# Exploring a minibinder for Biomphalaria galectin

The target is a galectin from Biomphalaria, possibly a single domain of it.

Target sequence: MTLCVKIAGQGCLQKDAKCEQLAEFEIPAALEVGQKVSYIGTPERDAEEFCVYLVNKQGDVALSVQVDFQKNIVTLDYKRSDASARSHQLTFDDTSLPFSRGIPFKLGIEVLKDEYKLSVTGQHLAYLNHRVKPTTVTTMKVKGDVKTKELRLG

Starting binder sequence: MSEKEKIELAREFLGLYPKELAQIIEDQIKEDKDKDLKRIQKLVFQRFAAFIRERGVEVEDMTPTRKVIQEYVKEALERARQ

Here is the predicted structure of the unmutated complex.
């Protein structure tokens, strides 16, 4: 069964997540292998950066996607509360960065056995190994210069 | 969805938003013609992707739609630079 948590427009609660705000969205079911989280958001027209995080109750960050529009960098990360973070940076230019100010994007996070498969607007972005069990994830947090339209599980 | 239906969908999109698309093109013209073209093609395609998502349309292979959009942008950018 596909579980959908929609936050956008018709049929979903819309939450305005403006600059300097931390928005939190509950993930209502465990992220099992084969499940996909889809986040739809629109970077502000003057966006400088935003982050999307998957976290568990212990405060571990299972997955972090940080977008920096000034440097054209996407940083992929995880963090355990008691350990150093490991980051993986993807460098672009303004013709290749898969996020654009003022244009809605869809971030896809597919849970595979040993890794997340990440995509932006249907194009593959990266794989990121699990360091925190995905089934412990309870929350998506969104910070920075992006307005959330929809979060969907399934 | 057939290749013909994909082409028609992209053409429908391009016909619905001529002022917005013209504004995107004008805002992105700088000095590097090749980078301008690539950047605008990316932006217009991203808007097309949002358009079909809002209509609940799924397209498995975007290659035909991408080609239609790329040619439209190329022609429109050439006209805008005259």

Every structure and outcome here comes from a structure prediction model, and no binding has been measured.

## Round 1

What happens when the starting binder receives D36N/R66Y?

Prediction: It becomes a far poorer predicted binder. Binder D36, in a loop, has no stable target contact, and R66, on helix 4, only grazes target Q123. The model cannot place the variant reliably, which such marginal contacts do not explain.

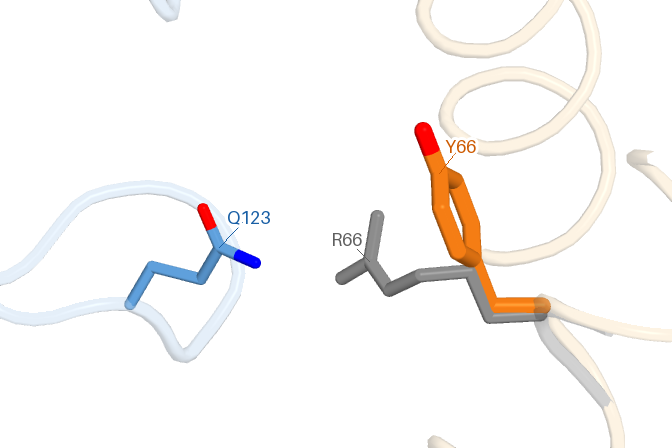
R66Y near target Q123, overlaid on the earlier pose, with the old side chain gray, the new one orange and target residues blue. Dashes in these pictures mark polar contacts in a single prediction; the description keeps to bonds found in a majority of the models.

## Round 2

How does K38E/R39Q, on helix 3, compare with the parent sequence?

Prediction: Predicted affinity falls steeply. In the parent, K38 rests against target T95 and R39 forms a salt bridge with target D94. The variant has no dependable pose, perhaps because this acidic target loop suits the positive charges that were removed.

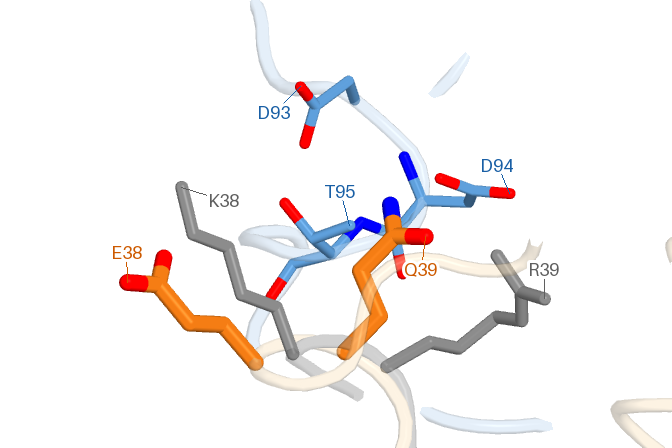
K38E/R39Q overlaid on the earlier pose, with target D93, D94 and T95.

## Round 3

What does A49S/E54V do on the same helix?

Prediction: The variant is much less likely to bind, by the model. Binder A49 only brushes target T121, while E54 pairs with target K149. Valine cannot form that salt bridge, a possible reason no convincing complex emerges, though serine may contribute.

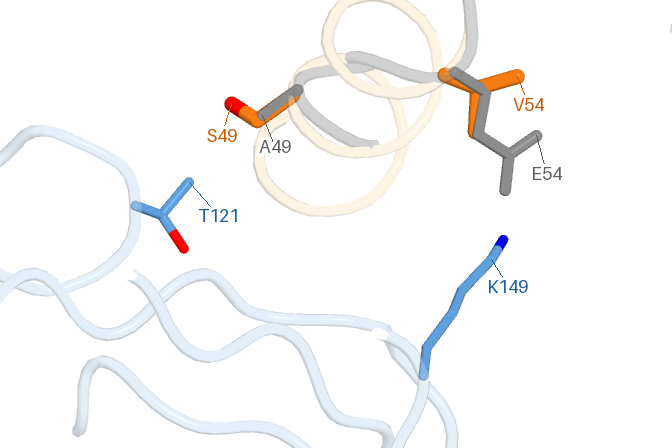
A49S/E54V overlaid on the earlier pose, with target T121 and K149.

## Round 4

How does the binder fare with K38Y/R66N?

Prediction: It is greatly inferior by the score. The replacements remove the lysine beside target T95 and the arginine near target Q123, and the binder's placement becomes uncertain. Both K38 variants lose a positive charge, but neither isolates its effect.

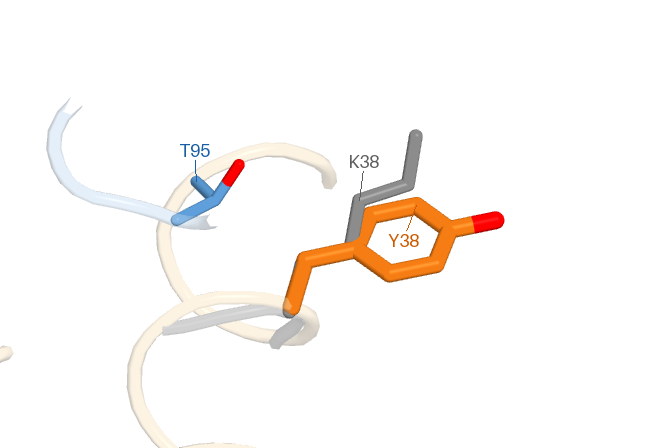
K38Y overlaid on the earlier pose, with target T95.

## Round 5

What follows from R47E/R66P?

Prediction: Predicted affinity drops sharply, and no reliable pose remains. Binder R47, on helix 3, lies against target I103 in the parent. Glutamate may suit that hydrophobic neighbor poorly, while proline could disrupt helix 4.

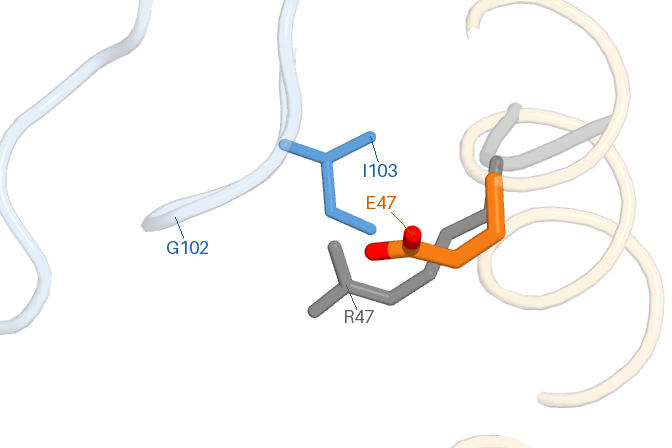
R47E overlaid on the earlier pose, with target G102 and I103.

## Round 6

What is the effect of F51M/R53M, both on helix 3?

Prediction: This is a far better predicted binder, and it becomes the parent sequence. Position 51 has no lasting target contact before or after. Where R53 meets target I40 and K106, M53 nestles against P104, F105 and K106. A flexible, nonpolar side chain plausibly suits this largely hydrophobic patch, though the replacements are not tested separately.

Binder F45 also gains contact with target T121 and Q123, and E58 pairs with target K106. Binder K35, R39 and L43 lose some packing.

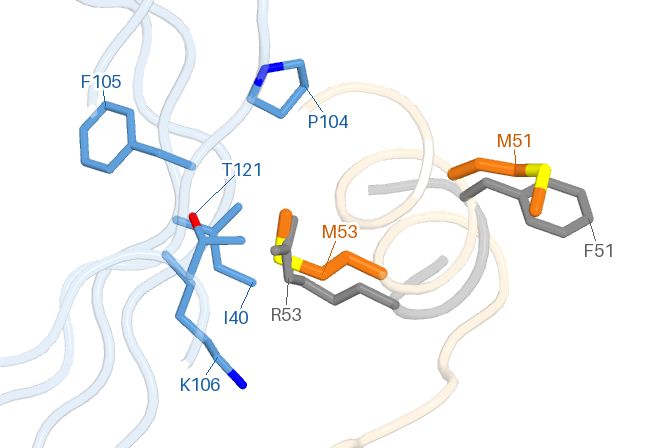
F51M/R53M with target I40, P104, F105, K106 and T121.

## Round 7

With both methionines in place, what does K42N/R47F bring?

Prediction: The result is far inferior by the score. Binder K42, on helix 3, hydrogen-bonds to the backbone of target D94 and L97 and lies along T95 and S96. The shorter asparagine keeps only the L97 bond. Since F47 still touches target I103, lost reach at 42 is the likelier cause.

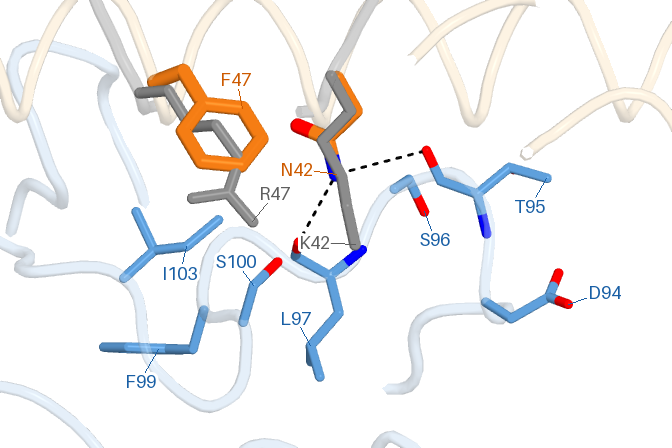
K42N/R47F with target D94–L97, F99, S100 and I103.

## Round 8

How does R39P/E60S compare?

Prediction: Binding is much less likely, by the model. Binder P39 touches target T95 but gives up the salt bridge to D94, and it may strain helix 3. In the binder's loop, S60 loses glutamate's bridge to target K36 and merely skims K106 and G122. Either loss could matter.

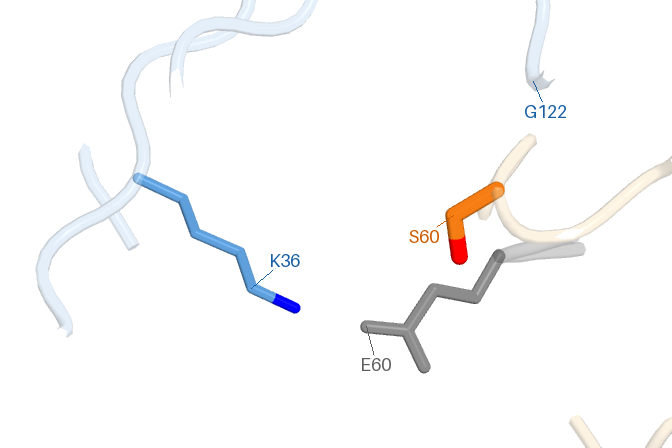
E60S with target K36 and G122.

## Round 9

What about R39N/A50V?

Prediction: Predicted affinity falls a long way. Binder N39 loses the bridge to target D94 and hardly reaches T95. On helix 3, V50 keeps alanine's contact with target P104, but M53 loses target F105. Lost charge, crowding by the branched valine, or both may be responsible.

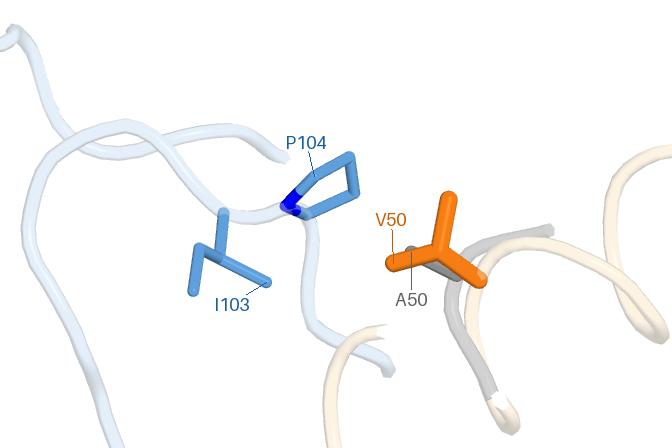
A50V with target I103 and P104.

## Round 10

What changes with R47K/R66K?

Prediction: Predicted affinity is about the same, and the parent stays. Binder K47 still meets target I103, while K66 touches target Q123 without the hydrogen bond R66 makes in this parent. Arginine itself seems dispensable at both sites.

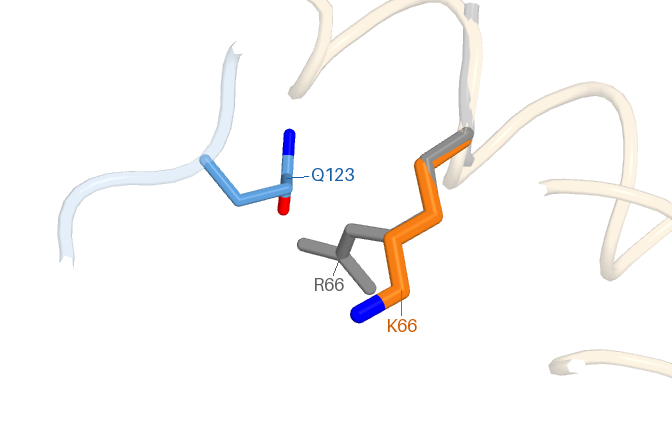
R66K with target Q123.

## Round 11

Where does Q46R/M53F leave the design?

Prediction: It is a much poorer predicted binder. Binder Q46, on helix 3, hydrogen-bonds to target S100 and the P98 backbone and touches I103. Arginine trades the P98 bond for backbone bonds to L97 and F99, while F53 adds target I40.

However, binder K38 loses target T95, K42 loses its bond to L97, and E60 loses its bridge to K36. The larger side chains may displace their neighbors.

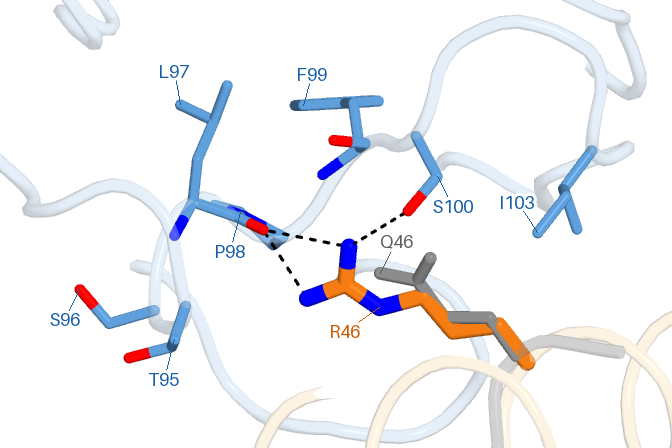
Q46R with target T95–S100 and I103.

## Round 12

How does the model judge Q46K/M62T?

Prediction: The variant is far inferior by the score. Binder K46 adds hydrogen bonds to the backbone of target L97 and F99. On helix 4, T62 keeps methionine's contacts with target G122 and Q123 and adds hydrogen bonds along T121–Q123. These gains do not explain the decline, although burying a charge at 46 might be costly both here and in round 11.

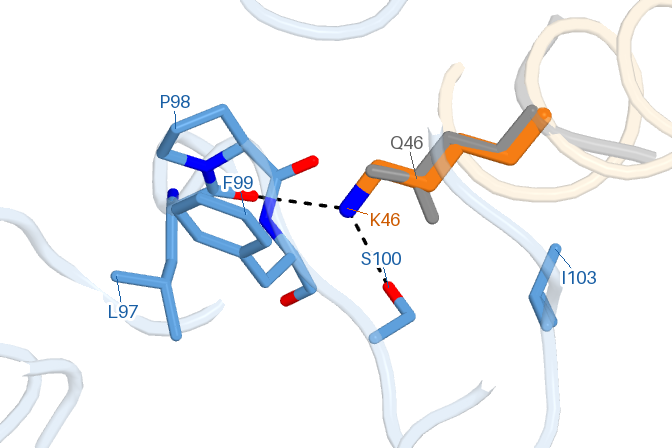
Q46K with target L97–S100 and I103.

## Round 13

What comes of R47Y/R66Y?

Prediction: Predicted affinity rises, and this becomes the parent sequence. Binder Y47 lies against target I103 and Y66 against Q123, without arginine's hydrogen bond. Binder E54 regains its bridge to target K149, and V59 gains target K106 and T121, while M53 lets go of K106.

The rings may offer broad packing surfaces, but neither can be credited alone. R66Y also appears in round 1, so its partner replacement or the surrounding sequence evidently matters.

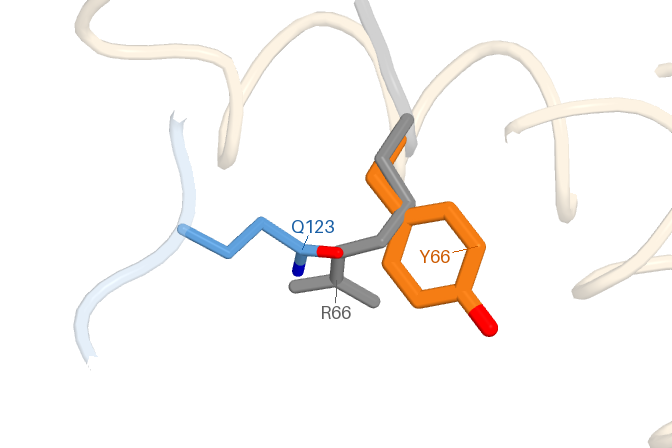
R66Y with target Q123.

## Round 14

On this tyrosine-bearing parent, what does F45H/E58F do?

Prediction: The variant is far less likely to bind, by the model, which finds no trustworthy pose. In the parent, F45 on helix 3 covers target T121 and Q123, and loop residue E58 bridges to target K106 and R152. Histidine is more polar and phenylalanine is uncharged, so both patches may suffer.

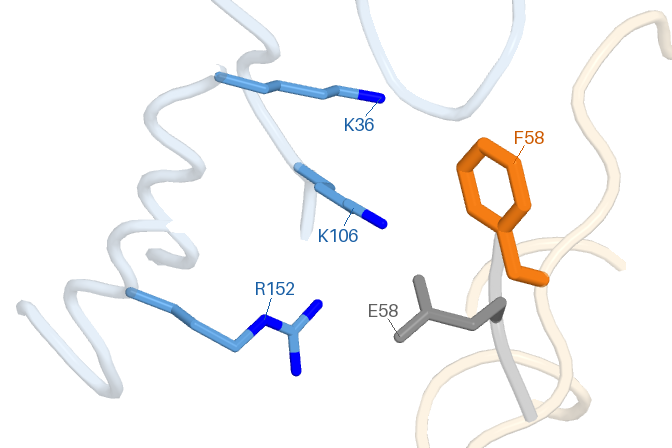
E58F with target K36, K106 and R152.

## Round 15

How does A50Y/E58K turn out?

Prediction: Predicted affinity falls heavily. Binder Y50 reaches beyond target P104 to I40 and F105, while K58 loses the salt bridges and holds no stable contact. The binder shifts: its I24 and D27 engage the target, but its F45 leaves T121 and Q123, and its Q46 leaves I103. Bulk at 50 and charge repulsion at 58 are plausible causes.

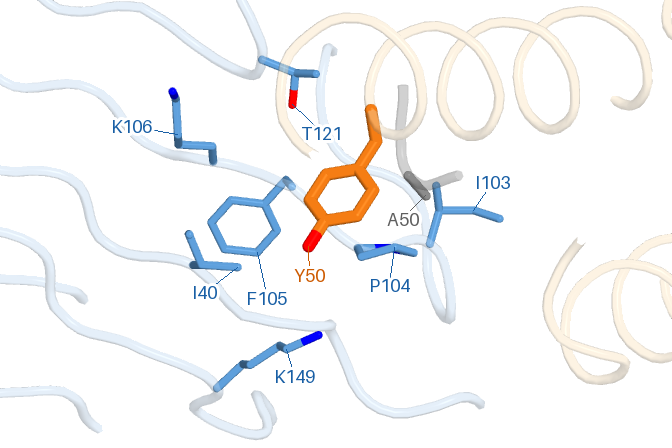
A50Y with target I40, I103–K106, T121 and K149.

## Round 16

What is the effect of E58D/V59I in the binder's loop?

Prediction: It gives a far poorer predicted binder. Binder D58 still pairs with target K106 and R152. I59 keeps valine's backbone bond to K106 and contact with T121, and now also leans on K106. Binder E60 loses its bridge to that lysine, hinting that the loop needs precise geometry.

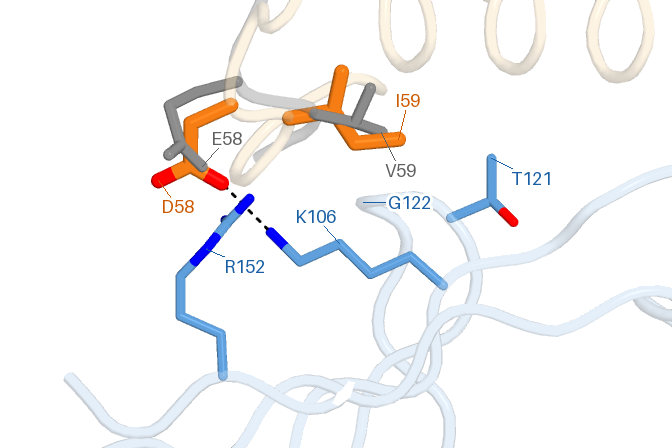
E58D/V59I with target K106, T121, G122 and R152.

## Round 17

What results from E54D/Y66K?

Prediction: The design is markedly inferior by the score. Binder D54 keeps the bridge to target K149, K66 still touches target Q123, and binder T63 gains a hydrogen bond to Q123. The contacts leave this large decline unexplained.

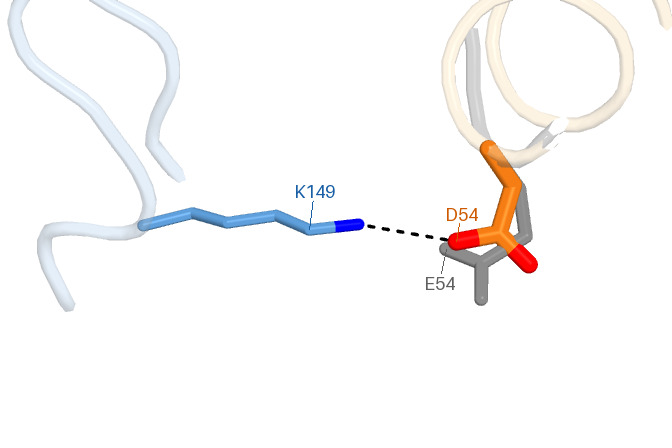
E54D with target K149.

## What the predictions favor

The best design comes from round 13 and carries R47Y/F51M/R53M/R66Y. It is a far better predicted binder than the start, with a confidently modelled interface.

Final binder sequence: MSEKEKIELAREFLGLYPKELAQIIEDQIKEDKDKDLKRIQKLVFQYFAAMIMERGVEVEDMTPTYKVIQEYVKEALERARQ

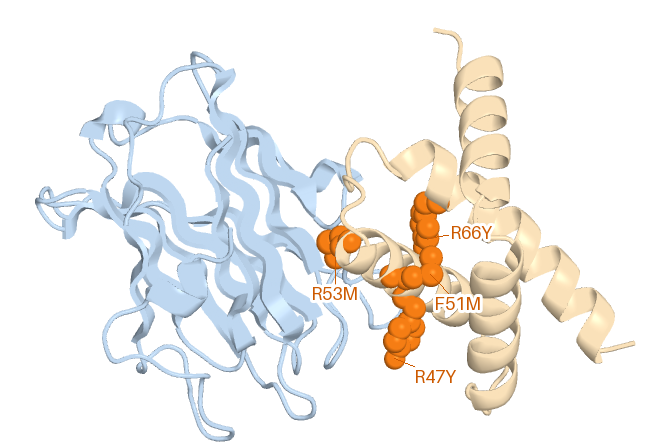
The final complex, target pale blue and binder pale orange, with side chains that differ from the start as orange spheres.

Binder helix 3 carries much of the interface. The predictions favor long, positive side chains at 38, 39 and 42 against target D94–L97, and neutral Q46 bonding to P98 and S100. Toward target I40 and I103–F105, they favor tyrosine at 47, small alanine at 50 and flexible methionine at 53, introduced together with M51.

Glutamates at binder positions 54, 58 and 60 complement target K149, K106 and R152. Binder F45, V59, M62 and Y66 cover target T121–Q123 with nonpolar or aromatic side chains.

Because every replacement comes paired, the cautions are tentative: avoid removing or shortening those charged side chains, putting proline in the helices, enlarging position 50 or making 46 positive. Extra contacts alone do not ensure higher predicted affinity.